The target was a NYN domain-containing protein, and the binder was a helical minibinder of 74 residues.

Target sequence: MDIKNQKIALLVDGDNAQAKLIDLILEEASKYGKVTIRRVYGDWTTQHMNHWKSLLNEMAFNPIQKFSYTTGKNSTDSALIIDAMDILHDNLVDGFCIVSSDSDYTGLAKRIREDGIFVMGIGEQKTPNAFVKSCEIFTYVENLEPKAEMPAKKEAEKKQVEKAPINIKLINKAYDMSINESNEAYISTLGINLRKLDPSFDVRTYGCKTLTQFFSKLRNFVVVDNVVNGLNNPLVKKK

Starting binder: SPRAVREFRKQVQEGFMDLSDRIFSPDPAEREQALDELERRIDEAAAPDEGDPAMRRAKEQALRMVEELRRRLQ

Predicted structure:
């Protein structure tokens, strides 16, 4: 089965996601398959959900109403969880993308993973680690948002503010897991192992577009081209 | 019964999804017609089990959603 034919359910918690980012969120989820189910969960009677109304038609999203099942307490809304379990049980998709910055979906992600089904998350950097670690891949919305765009390239380079320090311990551990008998690691294997160690690892955090670009910036590593049949599968080795 | 209420809520969600393009239409007449249709589907879905207090509560909850949407989308 071609990976591009994998079916993905995109389930968006409208109380914990930004409507203005939905096109970028859909684009991110689409990297992992065809997004065949697109649902936004919330209380559609509230003003908060007004931001979502025009996007439902434009982006072919379906609304799901969150109800409170008990009077005035325990307002935990399980609509997304119940719907996801129905989708999982009916074998409608090959994977899930859960959009929330809340830990309420940690158990859902674990349950999906126990069935061997792909599960990813998208949320803000404040998302509790329990949910992040329950997903195979977790993308922070901060890596999707357009930066305040400025055309100044030369002046801005000098004043570029560094955001996140590189976690060298994580990088070295992923490298050690990935090396072959020649003490070289394929970029593809490094990507897999980085995500195993930290589902939220994302080269965009460091201003990079590819893992090759990321490793090329690291002083302790060398990237070596490895072209086979016109396809480059680069190797990385420690200096 | 818990199973009957779960099935009712599933039908309400299916109706809401089916009608959402019309419920959120810029045309007020289209919105009202869609909300009327959703209300009819709620009534039909609840009818077999209306003797069950849990079903009556679930139905009331769903009808409150329709009424609030009607008010807010004016």
């Amino acid at each position: 089965m071609d990976i591009k034919n994998q079916k993905i359910a995109l389930l968006v918690d409208g109380d914990n996601a930004q409507a203005k980012l939905i096109d970028l969120i859909l684009e991110e989820a689409s990297k992992y398959g065809k997004v065949t189910i697109r649902r936004v969960y919330g209380d559609w009677t509230t003003q908060h959900m007004n931001h979502w109304k025009s996007l439902l038609n434009e982006m072919a999203f379906n609304p799901i109403q969150k109800f409170s099942y008990t009077t005035g307490k325990n307002s935990t809304d399980s609509a997304l969880i119940i719907d996801a379990m129905d989708i999982l049980h009916d074998n409608l998709v090959d994977g899930f993308c859960i959009v929330s910055s809340d830990s309420d979906y940690t158990g859902l992600a674990k349950r999906i993973r126990e069935d061997g089904i792909f599960v990813m998350g998208i949320g803000e950097q404040k998302t509790p680690n329990a949910f992040v670690k329950s997903c195979e891949i977790f993308t922070y919305v901060e890596n999707l948002e357009p930066k305040a765009e400025m055309p100044a390239k030369k002046e801005a380079e000098k004043k570029q503010v560094e955001k996140a320090p590189i976690n060298i311990k994580l990088i070295n551990k992923a490298y050690d897991m990935s090396i072959n008998e020649s003490n070289e690691a394929y970029i593809s294997t490094l990507g897999i192992n980085l995500r195993k160690l930290d589902p939220s690892f994302d080269v965009r955090t460091y201003g990079c577009k590819t893992l090759t670009q990321f490793f090329s910036k690291l002083r302790n590593f060398v990237v070596v081209d490895n072209v086979v049949n016109g396809l480059n599968n680069p190797l990385v080795k420690k200096k | 019964s818990p199973r009957a209420v779960r099935e009712f809520r599933k039908q309400v969600q299916e109706g809401f999804m089916d009608l959402s393009d019309r419920i959120f239409s810029p045309d007020p007449a289209e919105r009202e017609q869609a909300l009327d249709e959703l209300e009819r589907r709620i009534d039909e879905a609840a009818a077999p089990d209306e003797g069950d207090p849990a079903m009556r509560r679930a139905k009331e909850q769903a009808l409150r959603m329709v009424e609030e949407l009607r008010r807010r989308l004016q």

The site on the target combined strand residues (Arg39 and Asn62 through Gln65), loop residues (including Trp44, Thr45 and Phe67 through Tyr69) and helical residues such as Lys53, Leu56 and Asp86. The binder met it with helices 1 and 3. All structures and outcomes here were computed, and none was tested by experiment. Each trial was compared with the parent sequence, the best design up to that point.

The first trial, Gln61Tyr, replaced a helix 3 glutamine that lay against the target's Phe67 and hydrogen-bonded to the backbone of Ser68. The variant ranked far lower, with no reliable placement on the target. A rigid ring probably could not reproduce the amide's backbone bond.

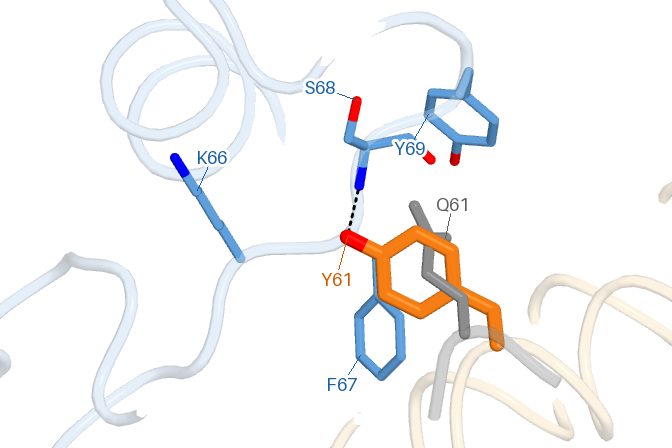
Gln61Tyr near the target's Phe67, Ser68 and Tyr69, with the old side chain gray, the new one orange and target residues blue. Throughout, dashed lines are the polar contacts of just the one model drawn; only those that persist from model to model count as bonds in the text.

Gln13Phe changed a helix 1 residue that touched the target's Ile64 and hydrogen-bonded to the backbone of Gln65. The modelled interaction got much weaker, and the binder's position became uncertain. Phenylalanine has no polar group to offer that backbone, which may explain the loss.

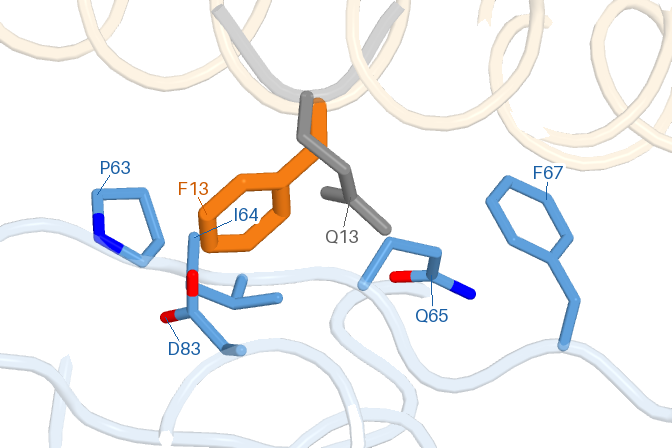
Gln13Phe, laid onto the parent's pose, near the target's Ile64, Gln65 and Phe67.

Gln13Arg put a long, charged side chain at the same contact with Ile64 and Gln65. It came out far behind in the prediction, without a dependable pose. Arginine can donate hydrogen bonds, but its reach and geometry probably made it a poor substitute for an amide.

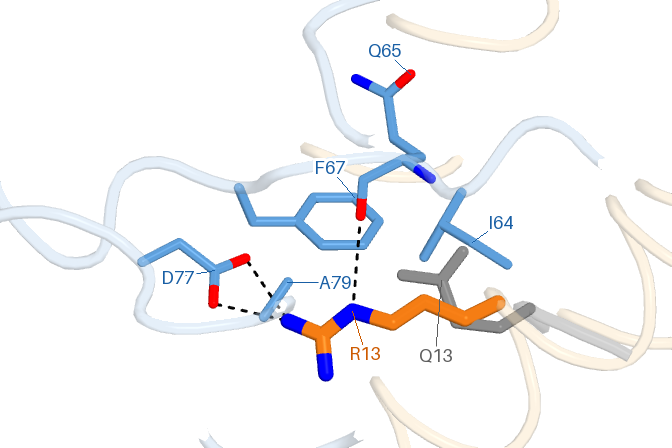
Gln13Arg with the target's Ile64, Gln65, Phe67 and Asp77.

Ser20Arg enlarged a small helix 1 residue resting against the target's Pro63. This design ranked far below the parent sequence and could not be placed with confidence. The helix may have approached the proline too closely to admit a long side chain.

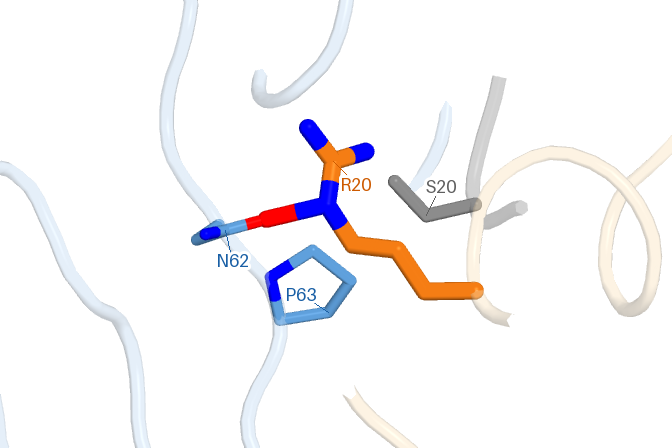
Ser20Arg beside the target's Asn62 and Pro63.

Phe16Tyr added a hydroxyl to the helix 1 ring that contacted the target's Trp44, Pro63 and Gln65. The predicted interaction weakened sharply, leaving no trustworthy pose. In a snug, largely nonpolar spot, even one extra oxygen could crowd its neighbours or be buried without a partner.

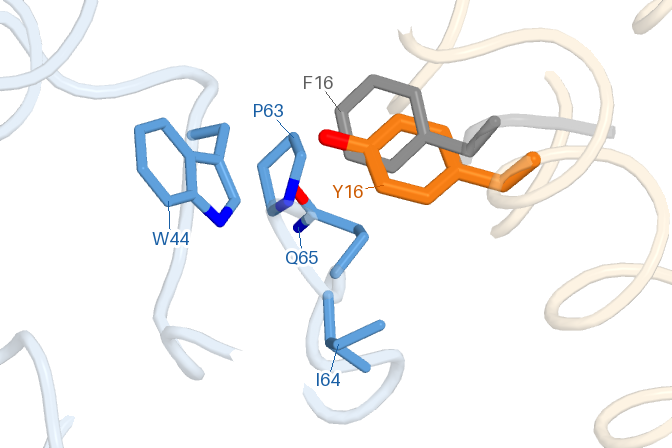
Phe16Tyr among the target's Trp44, Pro63, Ile64 and Gln65.

Gln13Ala trimmed the binder's contact with Ile64 and the Gln65 backbone to a methyl group. It ranked much lower, again with an unresolved placement. Since a small side chain fared as poorly as two large ones, the likeliest common cause was losing glutamine's particular fit and hydrogen bond.

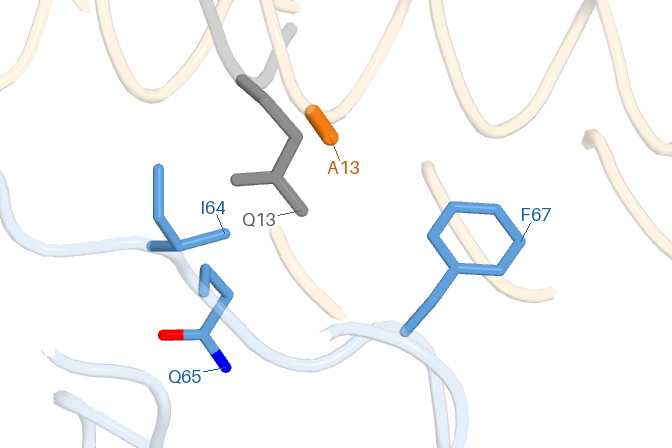
Gln13Ala near the target's Ile64, Gln65 and Phe67.

Met17Phe swapped a flexible helix 1 side chain that lay across the target's Arg39, Asn62 and Ile64. The variant fell far behind in the prediction, and no convincing pose emerged. Methionine can bend along an uneven surface, whereas a flat ring perhaps could not.

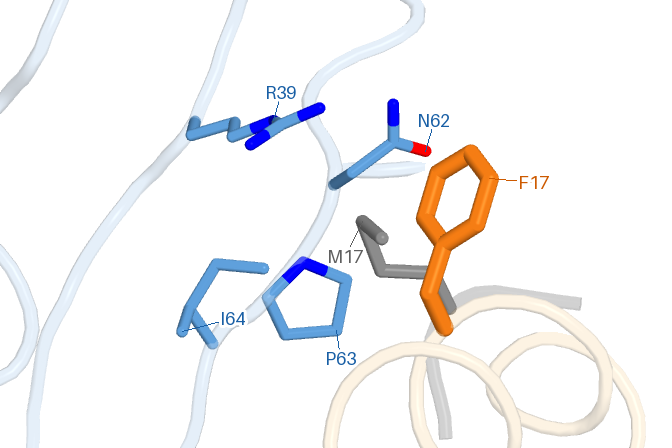
Met17Phe with the target's Arg39, Asn62 and Ile64.

Phe24Asp replaced the helix 1 ring nestled against the target's Trp44, Lys53 and Leu56. The modelled interaction became far weaker and the arrangement uncertain. Any attraction to the lysine was probably outweighed by losing nonpolar contact and putting a charge beside tryptophan and leucine.

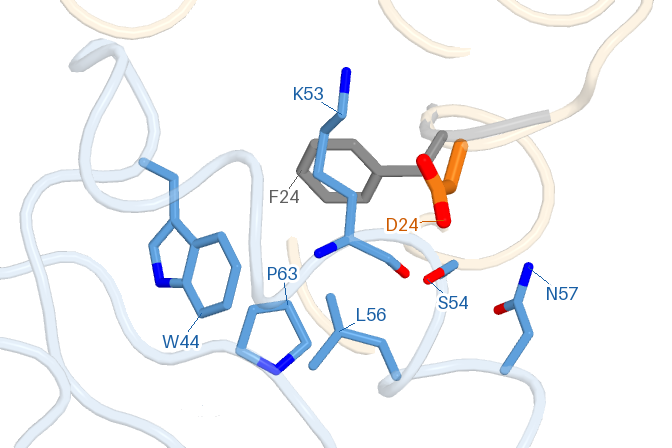
Phe24Asp, laid onto the parent's pose, near the target's Trp44, Lys53 and Leu56.

Ala62Glu altered a helix 3 residue that only grazed the target's Phe67. It ranked far lower and lacked a reliable pose. So slight a contact did not explain the drop, though a larger, charged group may have been unwelcome beside the ring.

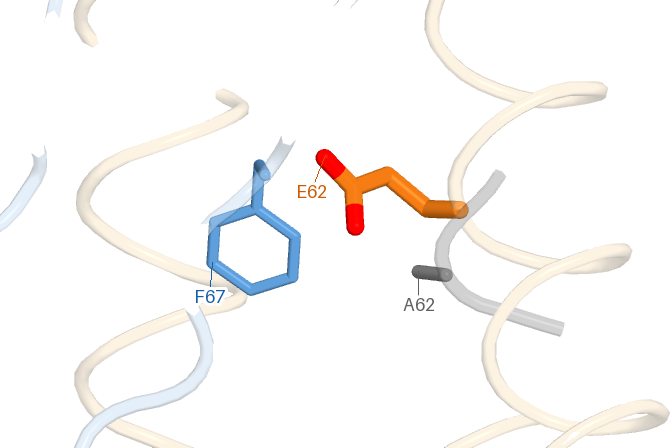
Ala62Glu next to the target's Phe67.

Asp21Gly removed a helix 1 side chain that just brushed the target's Asn57. The variant came out ahead in the prediction and became the parent sequence. The backbone of Gly21 now hydrogen-bonded to Asn57. Glycine usually costs helix stability, but here removing the side chain may have let the asparagine reach the main chain.

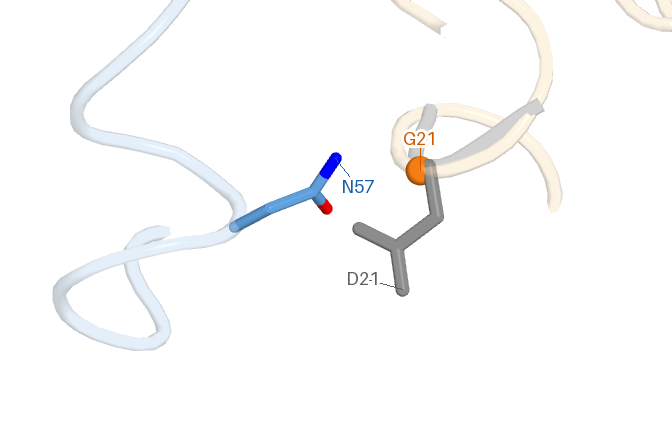
Asp21Gly beside the target's Asn57.

Met17Glu, made on this new parent, put an acid where methionine touched the target's Arg39, Asn62 and Ile64. It ranked much lower, with the binder's location in doubt. Although a salt bridge to Arg39 was conceivable, the position seemed to need nonpolar contact more than charge.

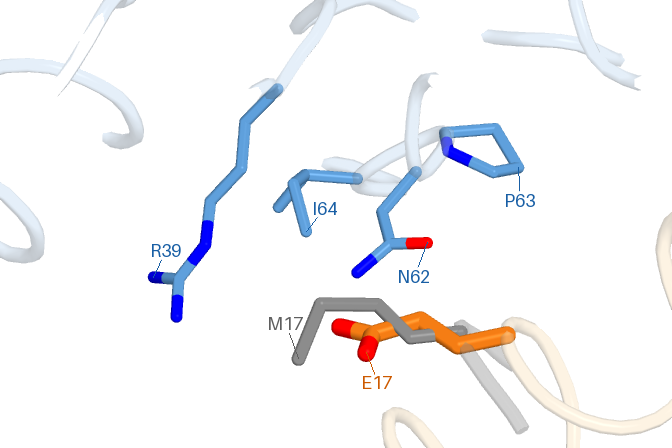
Met17Glu among the target's Arg39, Asn62 and Ile64.

Phe16Leu exchanged the ring touching the target's Trp44, Pro63 and Gln65 for a branched aliphatic group. The modelled interaction got weaker. Leu16 kept Pro63 and Gln65 but no longer reached Trp44, suggesting that hydrophobicity without the ring's reach was insufficient.

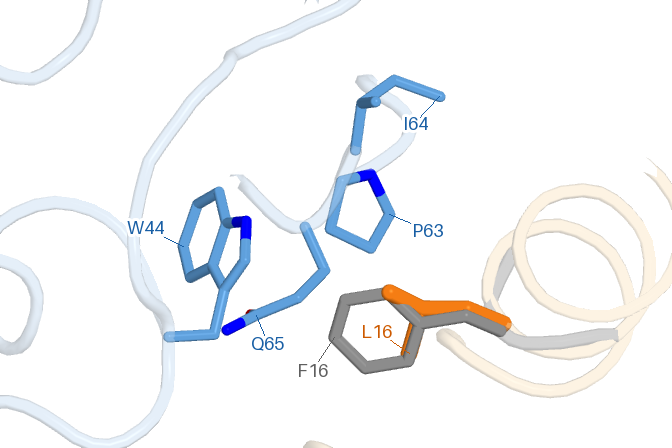
Phe16Leu with the target's Trp44, Pro63 and Gln65.

Met65Phe changed a helix 3 residue lying against the target's Gln65 and Phe67. The modelled interaction got stronger, and the edit joined Asp21Gly in the parent sequence. The binder's Phe65 retained both contacts and added Thr45. Its broader ring probably filled the space between these loop and strand residues more completely.

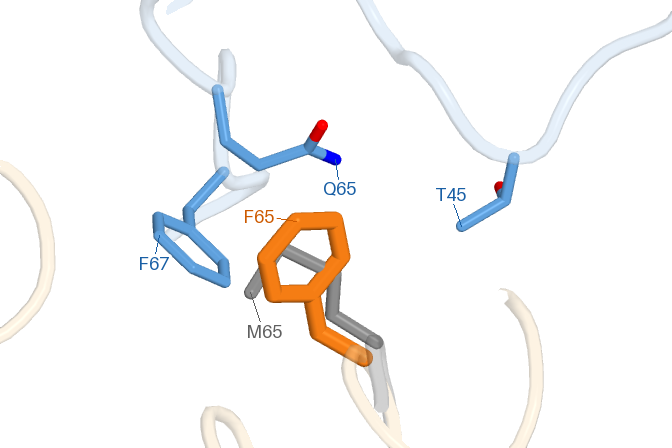
Met65Phe near the target's Thr45, Gln65 and Phe67.

Met17Ala shortened the side chain spanning the target's Arg39, Asn62 and Ile64. This variant ranked lower than the parent sequence. Ala17 touched only Asn62. Together with the phenylalanine and glutamate results, this suggested that the position needed length, flexibility and nonpolar character at once.

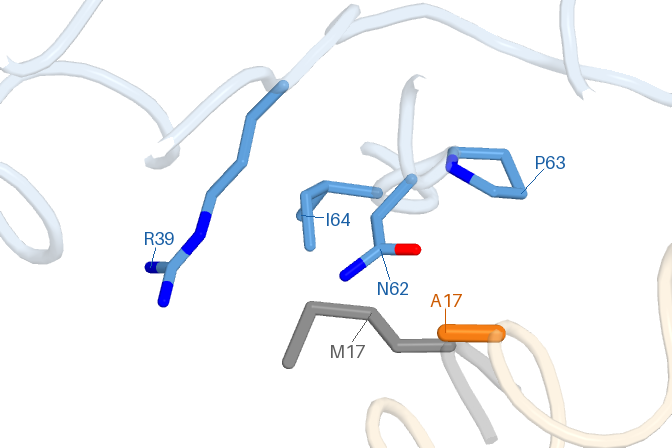
Met17Ala near the target's Arg39, Asn62 and Ile64.

Phe16Met put a flexible chain in place of the ring against the target's Trp44, Pro63 and Gln65. It came out behind in the prediction. Met16 kept only Pro63, and elsewhere the binder's Arg72 no longer sat close to the like-charged target Lys53. Any relief from that separation apparently did not make up for the missing ring.

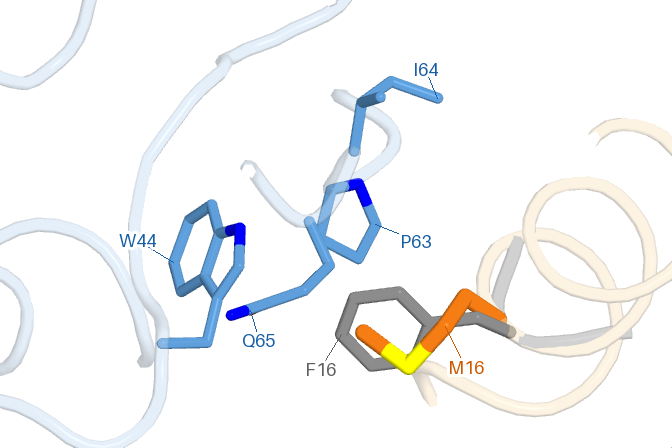
Phe16Met with the target's Trp44, Pro63 and Gln65.

Arg9Trp replaced a helix 1 arginine that leaned on the target's Tyr69. The predicted interaction weakened. Trp9 touched Phe67 and Thr70 instead, while the binder's Gln61 lost both Phe67 and its bond to the Ser68 backbone, and Met17 lost Arg39. The bulky ring seemed to win its contacts by disturbing established ones.

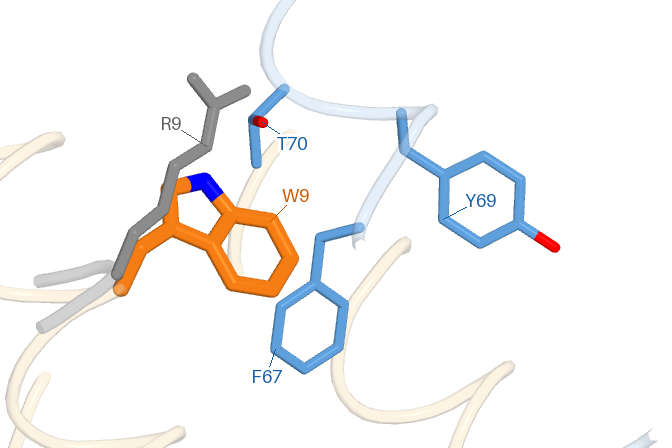
Arg9Trp near the target's Phe67, Tyr69 and Thr70.

Arg9Glu reversed the charge at that same contact with Tyr69. The design ranked lower. Glu9 still touched Tyr69, the binder's Val12 gained contact with Phe67, and Arg72 was no longer close to the target's Lys53. These contacts did not explain the decline, though arginine's positive charge may have suited the tyrosine ring better than either replacement did.

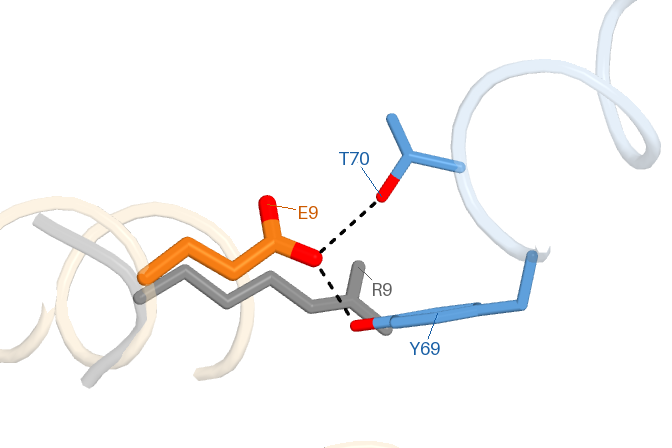
Arg9Glu beside the target's Tyr69 and Thr70.

The best design overall was Asp21Gly/Met65Phe, which ranked far higher than the starting binder and had a confidently predicted interface.

Final binder: SPRAVREFRKQVQEGFMDLSGRIFSPDPAEREQALDELERRIDEAAAPDEGDPAMRRAKEQALRFVEELRRRLQ

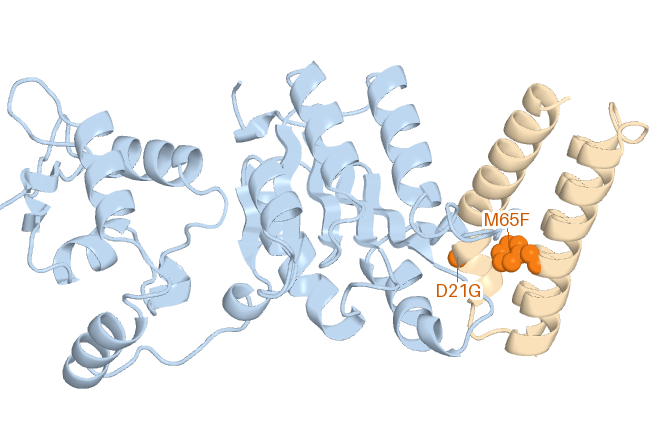
The final complex, with the target pale blue, the binder pale orange and side chains that differ from the start shown as orange spheres.

For this target, the predictions favored a largely nonpolar core flanked by hydrogen bonds involving the backbone. On binder helix 1, that meant phenylalanine at 16 against Trp44, Pro63 and Gln65, phenylalanine at 24 against Trp44, Lys53 and Leu56, and flexible methionine at 17 across Arg39, Asn62 and Ile64. On helix 3, phenylalanine at 65 bridged the target's Thr45, Gln65 and Phe67. Glutamines at binder positions 13 and 61 bonded to the backbones of target Gln65 and Ser68, and arginine was preferred at 9, beside Tyr69. Small residues suited positions 20, 21 and 62, with glycine at 21 offering its backbone to Asn57. The binder's Arg6 salt bridge to Asp86 and the contacts of Glu68, Leu69 and Arg72 around Thr45 were present but never tested by an edit.

The predictions disfavored replacing either glutamine, shrinking or hydroxylating the ring at 16, and shortening the side chain at 17. They also went against acids at 9, 17, 24 and 62, arginine at 20, and new aromatic rings at 9 and 17.